Side-chain edits in a nanobody against a DUF7296 domain-containing protein

The target was the DUF7296 domain-containing protein of Paracoccus sulfuroxidans.

Target sequence: MMFYTFNQNNTGGAFDLTEALTHFVIVEAESADEANAKLIALGGYFDGCSIGRDCWCCGDRWYPAREGEGSDAPEVYDRHPRDYDAGEYSKRWMPAGKEIVVHHEGKPAEWF

Starting nanobody (numbered sequentially, not by an antibody scheme): EVQLVESGGGLVQAGGSLRLSCAASGSTSSFKIMGWYRQAPGKQRVVVASIVSSGAAYYSNSVKGRFTISRDNAKNTVYLQMNSLKPEDTAVYYCWLFTSDERIYWGQGTQVTVSS

Computed backbone of the complex, before any changes:
């Protein structure tokens, strides 16, 4: 099992935020293919411009994970989500505990 | 170069069943993820189910327990068995696939209408 990070773009000037989807969505999976399928099941989507969900001027909100991009632990920019301080660049525009979600295999999700 | 042909849509009464098929053809390496989206009138296109080449399947909450996705890797074909159909399932159903060269392809859609 590896962890795959999906970094959504703020297409249209905003992030698509739900209970399952935050700015960084980390998914535990056996392969990139499974990670991509899990993101889709959580409400993500690929090819957003082509299917009319995303604006061409801003580009696609989500991009698929590739094989070899998995990590042994949840990471955003090579740091575990628990290791980000309050007020760090990416966290200061989001409520505390709402910027990063880790979806574990067989365990409850964690928000950071 | 990659072509997707959906079939199996139609009109059915609530509680009934339909089986959708989507055959992929063309010169590409492999189909890593195959699946189905649907779009009801005036709504966004949303996921129904997806299946990876290993056979692991994923479902939206609205169809879990009623729909079953499967694939035949030798024929590059994905199927959606839809049981216990409800009027809320009425939509155009789009076959979708993701290839090993990281390209995404969409079918033209097949209409499913569930009458009460």
């Amino acid at each position: 099992m590896m962890f795959y990070t999906f970094n959504q773009n703020n297409t249209g000037g905003a992030f698509d935020l739900t209970e399952a989807l935050t700015h960084f969505v980390i998914v535990e999976a056996e392969s990139a293919d499974e990670a991509n399928a899990k993101l889709i099941a959580l409400g993500g989507y690929f090819d957003g411009c082509s299917i009319g969900r995303d604006c061409w001027c801003c580009g696609d909100r989500w991009y698929p994970a590739r094989e070899g991009e998995g990590s042994d632990a949840p990471e955003v920019y090579d740091r575990h989500p628990r290791d980000y301080d309050a007020g760090e660049y990416s966290k200061r525009w989001m409520p505390a505990g709402k910027e990063i979600v880790v979806h574990h295999e067989g365990k409850p999700a964690e928000w950071f | 170069e990659v072509q997707l042909v959906e079939s199996g849509g139609g009109l059915v009464q609530a509680g009934g069943s339909l089986r959708l098929s989507c055959a992929a053809s063309g010169s590409t390496s492999s189909f890593k993820i195959m699946g189905w989206y649907r779009q009801a009138p005036g709504k966004q296109r949303v996921v129904v189910a997806s299946i990876v080449s290993s056979g692991a399947a994923y479902y939206s909450n609205s169809v879990k327990g009623r729909f079953t996705i499967s694939r035949d890797n030798a024929k590059n074909t994905v199927y959606l068995q839809m049981n216990s159909l409800k009027p809320e399932d009425t939509a155009v159903y789009y076959c979708w696939l993701f290839t090993s060269d990281e390209r995404i392809y969409w079918g033209q859609g097949t209409q499913v209408t569930v009458s009460s």

None of these nanobodies was made or assayed, and all structures and outcomes are computed predictions.

1. The W96V mutant was far inferior by the score to its parent, the starting nanobody. W96, in CDR3, had packed against target I40, and with valine no reliable complex was predicted. The smaller side chain probably could not cover this hydrophobic helix residue as the indole ring had.

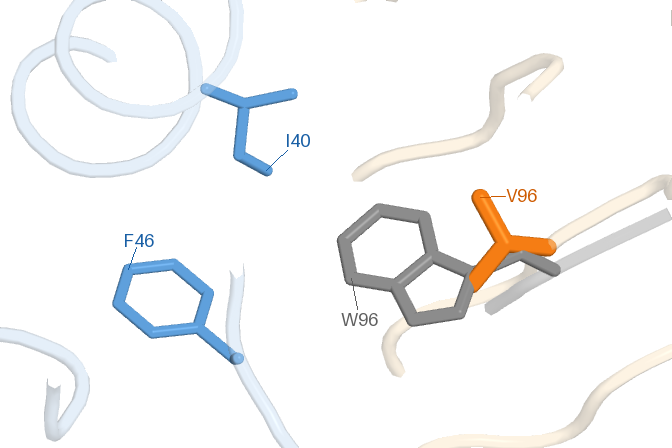
W96V near target I40 and F46, with the old side chain in gray, the new one in orange and target residues in blue. These views use one predicted model apiece and draw its polar contacts as dashes; the text goes by what most predictions agree on, which may be fewer bonds.

2. V52I, in CDR2, was superior by the score and became the parent. Isoleucine lay against target D33 and E34, as valine had, and binder Y58 gained a hydrogen bond to E34. The extra carbon may have improved the fit against the helix and helped seat the tyrosine.

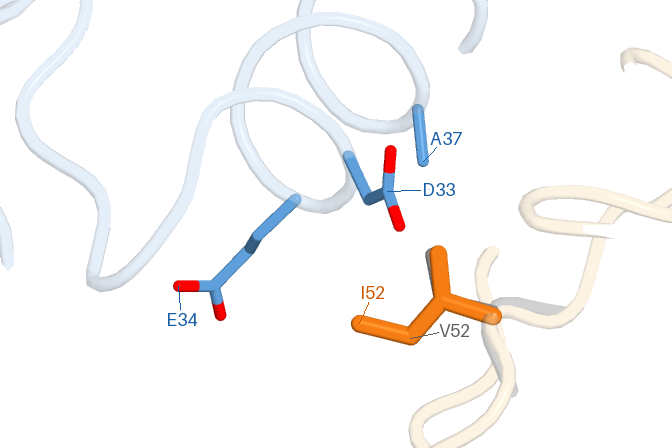
V52I beside target D33, E34 and A37.

3. Combining I33N in CDR1 with Y58E and Y59E in CDR2 gave a far inferior mutant, with no dependable binding mode. Binder I33 had contacted target D33, while Y58 had hydrogen-bonded to target E34 and rested on A37 and K38; Y59 had only grazed target A41. Lost packing and added negative charge near an acidic helix were plausible causes, but could not be separated.

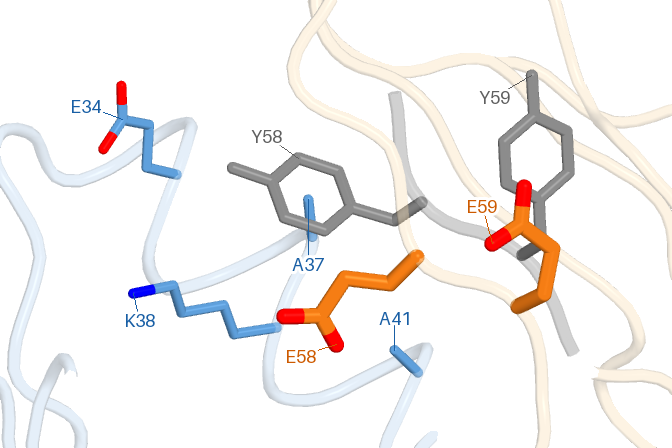
Y58E and Y59E with target E34, A37, K38 and A41.

4. K32Y, in CDR1, scored far below the parent. The lysine had packed against target D33 and formed a salt bridge with it, whereas the mutant could not be docked with confidence. Tyrosine cannot supply that ion pair, suggesting that a positive charge mattered here.

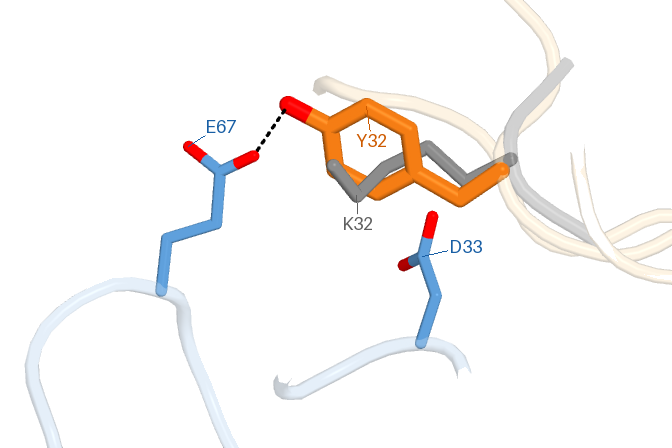
K32Y near target D33 and E67.

5. The CDR2 edit S50D was also far inferior by the score. Serine had made only glancing contact with target A37, yet aspartate left the placement of the nanobody uncertain. A carboxylate facing the nonpolar A37 and I40 would probably lose water without gaining a partner.

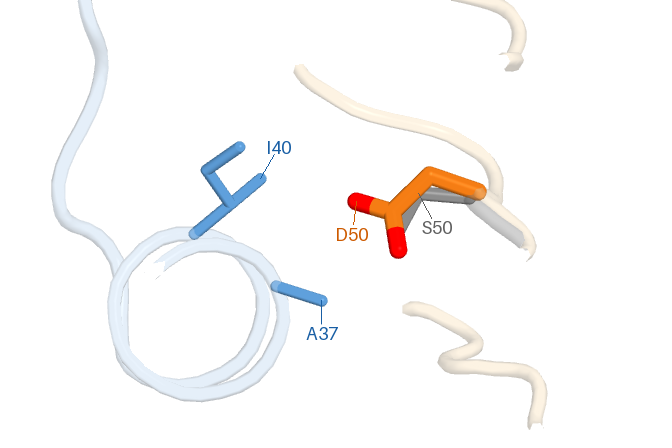
S50D with target A37 and I40, the mutant overlaid on the parent's pose.

6. With I52E, the mutant was far inferior to the parent and had no reliable pose. Isoleucine had rested on target D33 and E34, so glutamate would put a third negative charge beside two others. Repulsion and the loss of nonpolar packing were likely explanations.

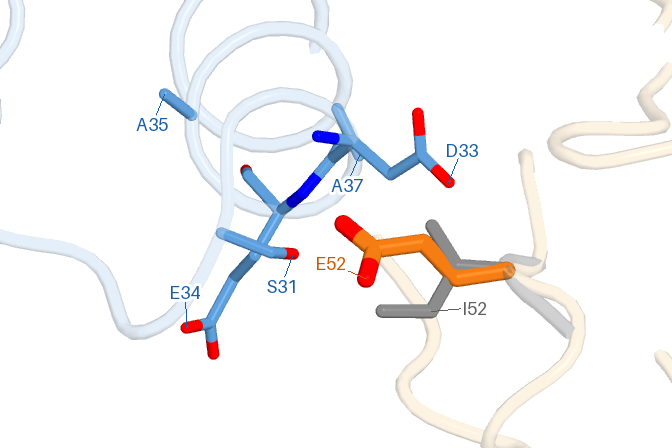
I52E among target S31, D33, E34, A35 and A37, the mutant overlaid on the parent's pose.

7. I52G likewise proved far inferior by the score, and no convincing complex emerged. Glycine added no charge but removed the side chain that had contacted target D33 and E34. This suggested that the position needed nonpolar bulk, although greater loop flexibility could also have contributed.

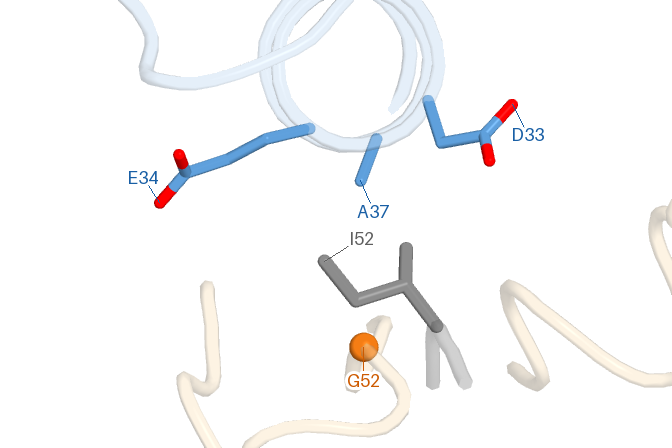
I52G near target D33, E34 and A37.

8. The score placed I33T far below the parent. Binder I33 had packed against target D33, and the threonine mutant had no well-defined pose. Threonine keeps the branched shape but is shorter and more polar, so hydrophobic bulk appeared to matter here too.

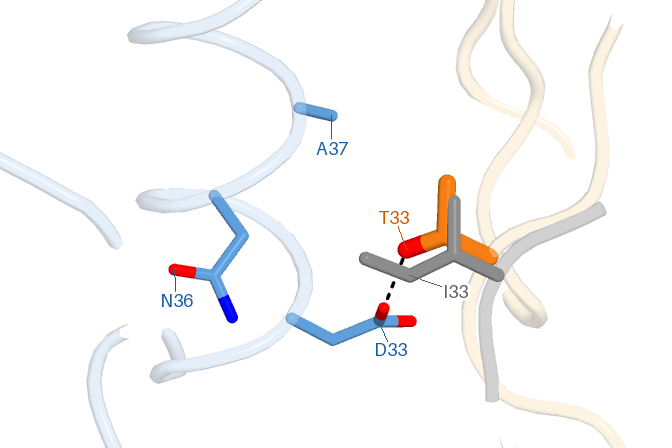
I33T with target D33, N36 and A37.

9. I104R, in CDR3, was far inferior by the score. Arginine retained the isoleucine's packing against target D47 and added a salt bridge to it. These contacts did not explain the decline, and an extra ion pair was evidently no guarantee of stronger predicted binding.

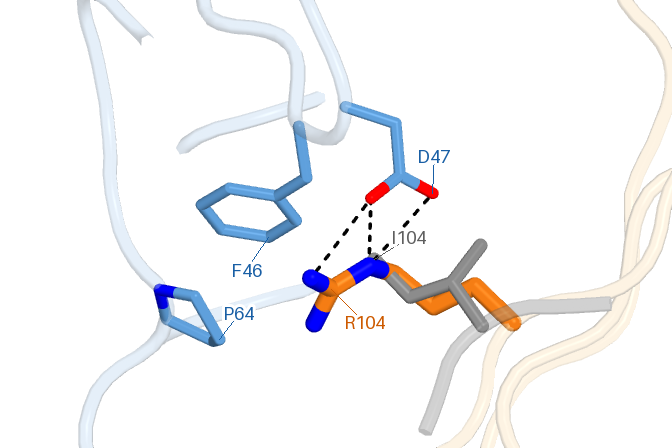
I104R beside target F46, D47 and P64.

10. The CDR3 edit E102W gave a mutant inferior to the parent. Glutamate had packed against target R66 and paired with its charge, whereas tryptophan lay against target N36 and P64. The new packing apparently did not make up for losing R66.

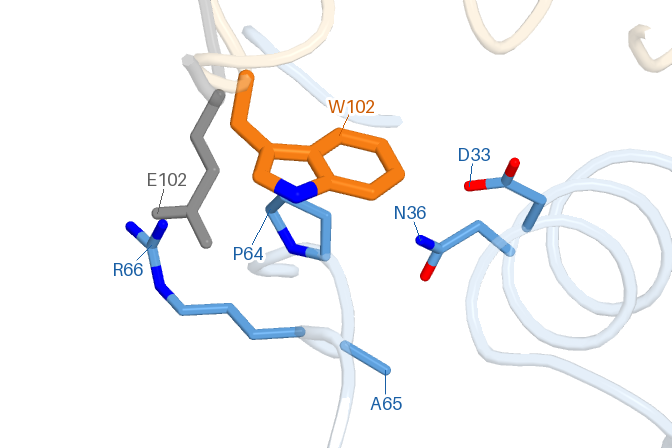
E102W with target D33, N36, P64, A65 and R66.

11. Together, K32R, E102Y and I104S were about level with the parent by the score and were not kept. R32 preserved the packing and salt bridge at target D33. Y102 gave up the ion pair with target R66 but still lay against it and hydrogen-bonded to the backbone of target E67. S104 replaced packing on target D47 with a hydrogen bond. Gains and losses may have cancelled.

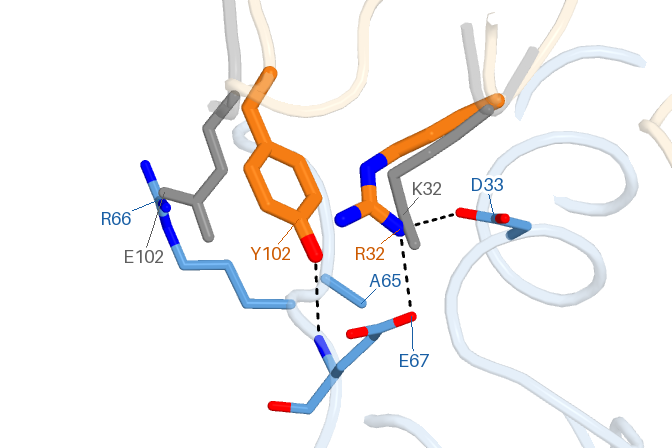
E102Y and K32R near target D33, A65, R66 and E67.

12. The mutant carrying S30K, K32R and E102F also scored about the same as the parent, which was retained. Neither serine nor lysine at CDR1 position 30 touched the target consistently. R32 formed salt bridges with both target D33 and E67, and F102 lay along target P64, A65 and R66. In this combination, the ion pair with R66 again seemed dispensable when a ring maintained contact with that arginine.

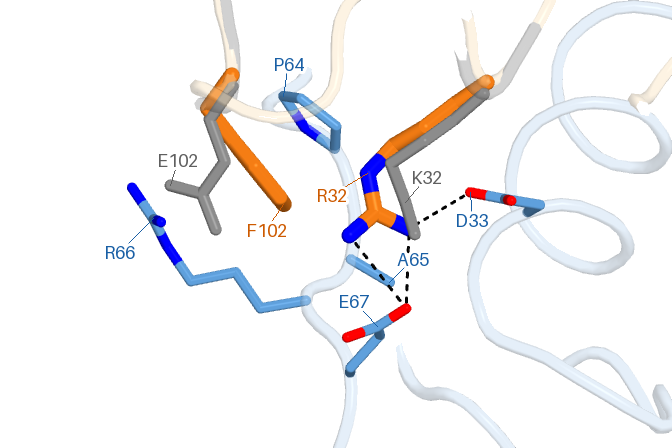
K32R and E102F with target D33, P64, A65, R66 and E67.

13. S50D, I52Q and Y58G, all in CDR2, were jointly far inferior by the score and gave no trustworthy pose. The edits replaced the residues facing target A37, D33 and E34, including the tyrosine that hydrogen-bonded to E34 and covered A37 and K38. S50D alone had had a similar effect, so little could be inferred about the other two.

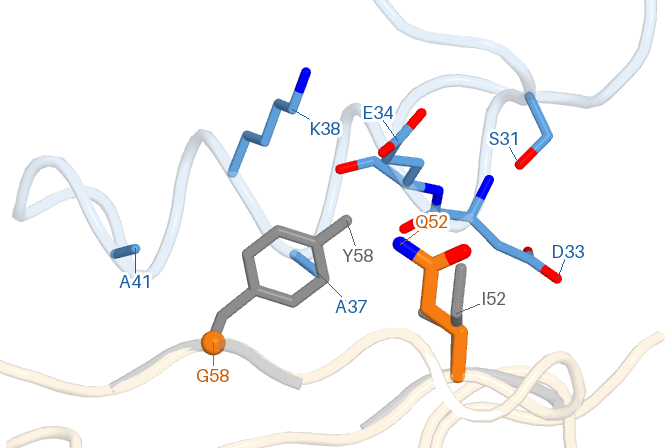
I52Q and Y58G with target S31, D33, E34, A37, K38 and A41, the mutant overlaid on the parent's pose.

14. F98Y, in CDR3, was superior by the score and joined V52I in the parent. Both rings packed against target P64, a common arrangement for aromatics and proline. The hydroxyl made no identified new bond, so the contacts left the gain unexplained.

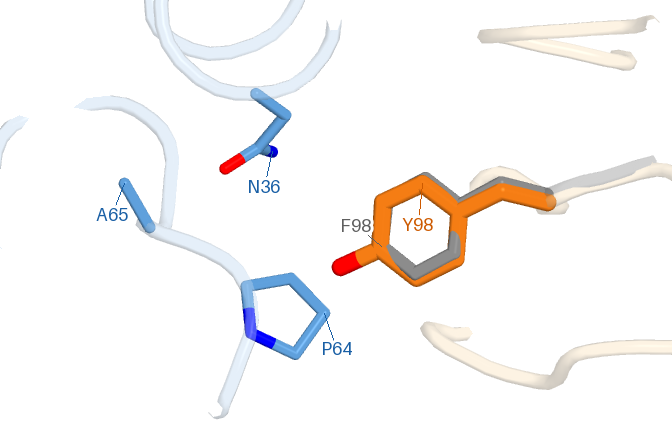
F98Y beside target N36, P64 and A65.

15. Y58R with E102Y and I104L yielded a far inferior mutant, modelled in a different orientation. R58 left the tyrosine's site on target A37 and K38 and formed salt bridges with target E30, E34 and E105. Position 102 moved from target R66 to F46 and P64, and position 104 from target F46 and D47 to I40 and A41. Acidic residues may have drawn the arginine away, though no edit was isolated.

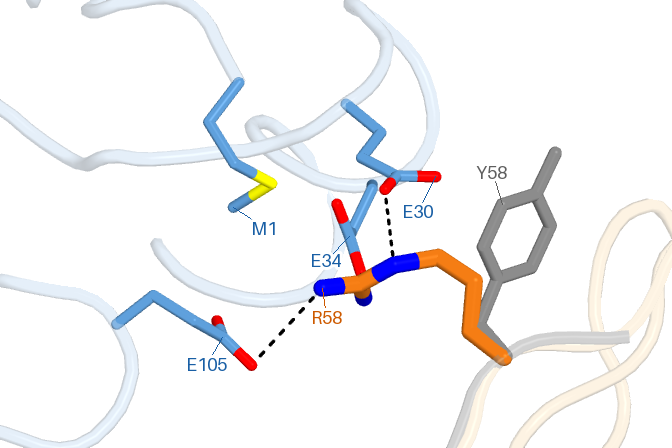
Y58R with target M1, E30, E34 and E105, the parent overlaid on the mutant's pose.

16. The combination of S50V, I52R and I104H was far inferior by the score, with no reliable docking. In the parent, these positions had brushed target A37, packed on D33 and E34, and packed on F46 and D47, respectively. Arginine might have complemented the acidic pair, but any such benefit did not offset the combined changes in size and polarity.

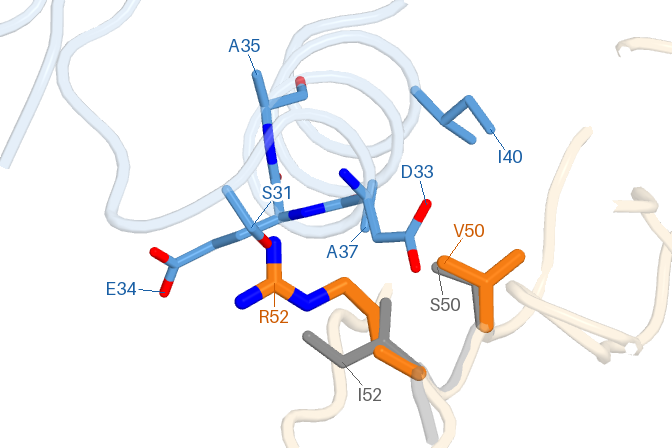
I52R and S50V with target S31, D33, E34, A35, A37 and I40, the mutant overlaid on the parent's pose.

17. K32R, Y98L and E102Y together were superior by the score, and all were carried forward. R32 kept the salt bridge to target D33 and added one to E67. Y102 traded the ion pair with target R66 for a hydrogen bond to the E67 backbone while still packing on R66. L98 only skimmed target N36 and P64, and binder I33 gained packing against N36. Engaging E67 from both CDR1 and CDR3 may have helped, but no edit could be credited individually.

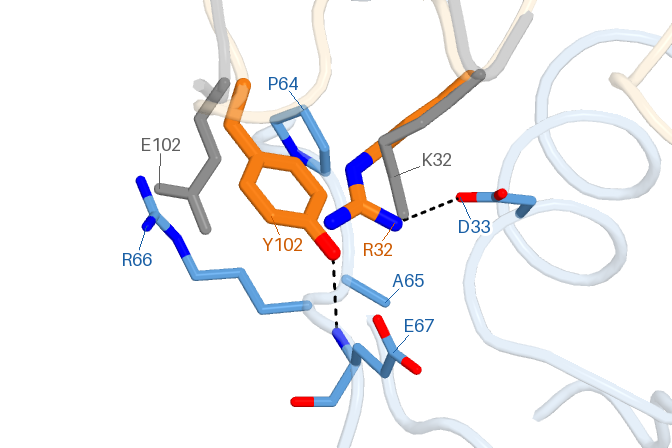
E102Y and K32R with target D33, P64, A65, R66 and E67.

18. L98K scored far below the new parent. Lysine packed against target P64, which leucine had scarcely reached, and binder I33 regained contact with target D33. The added contacts did not account for the result. Since phenylalanine, tyrosine and leucine had all been accommodated, a charge was perhaps costly in this partly enclosed position.

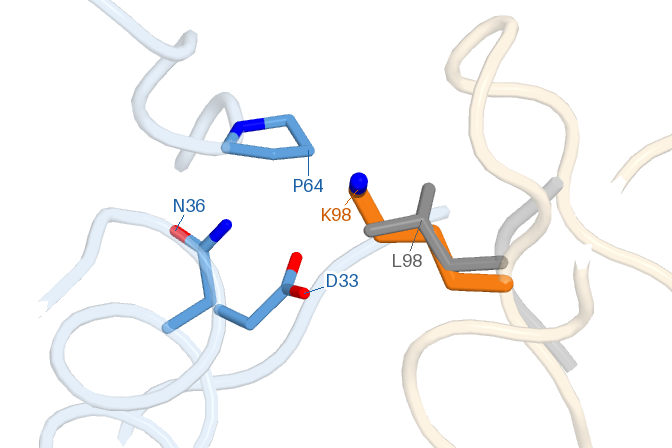
L98K near target D33, N36 and P64.

19. R32K, Y58N and Y102G made a mutant that was far inferior by the score and could not be placed confidently. The edits removed the arginine bridging target D33 and E67, the tyrosine on target E34, A37 and K38, and the tyrosine on target R66 and E67. Lysine had served at position 32 in earlier parents, so losing the two rings was the likelier cause.

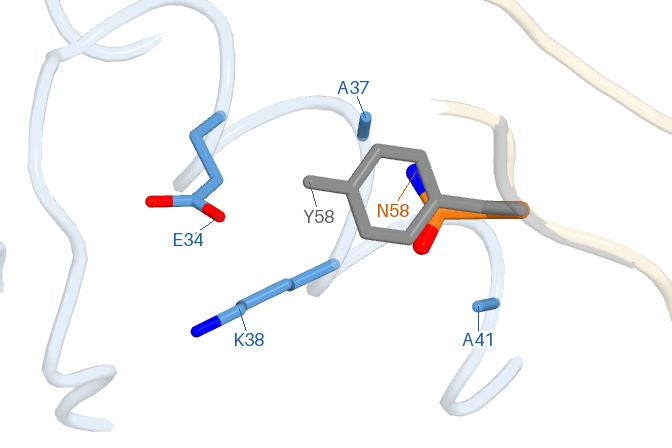
Y58N with target E34, A37, K38 and A41, the mutant overlaid on the parent's pose.

The best design overall was mutant 17, which differed from the start by K32R, V52I, F98L and E102Y. It was far superior to the starting nanobody by the score, and its interface was predicted with confidence.

Final sequence: EVQLVESGGGLVQAGGSLRLSCAASGSTSSFRIMGWYRQAPGKQRVVVASIISSGAAYYSNSVKGRFTISRDNAKNTVYLQMNSLKPEDTAVYYCWLLTSDYRIYWGQGTQVTVSS

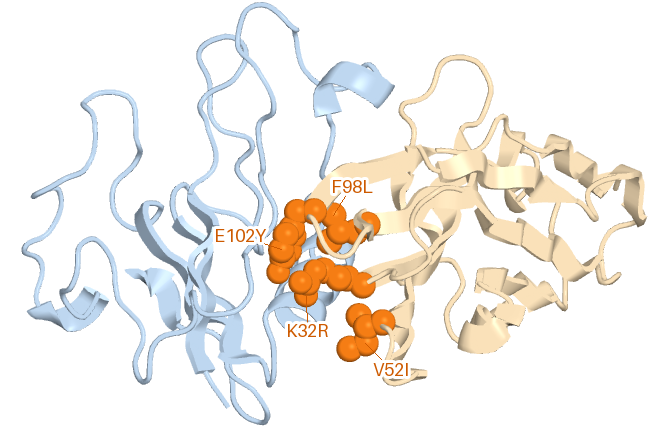
The final complex, with the target in pale blue, the nanobody in pale orange and side chains that differ from the start as orange spheres.

Along the target helix, the predictions favored a positive residue at binder position 32, paired with target D33; arginine could also reach E67. They favored hydrophobic side chains at binder 33 and 52, with isoleucine superior to valine at 52, a small uncharged serine at 50, and tryptophan at 96 over target I40. Binder Y58 supplied both packing and a hydrogen bond, and every mutant lacking it was far inferior, although each carried other edits.

On the target loops, the predictions favored an uncharged residue at binder 98 and continued contact with target R66 from binder 102, through glutamate or, in combination with other edits, tyrosine or phenylalanine. Binder I104 stayed on target F46 and D47. Framework residues, which were not varied, completed the site: binder Q44 and R45 met target R53, binder V47 met target I40, and binder W106 engaged target D47 and I51.

The predictions argued against shrinking binder W96, I33 or I52, placing acids at 50 or 52, putting tyrosine at 32 or tryptophan at 102, and introducing lysine at 98 or arginine at 104, even where a salt bridge could form.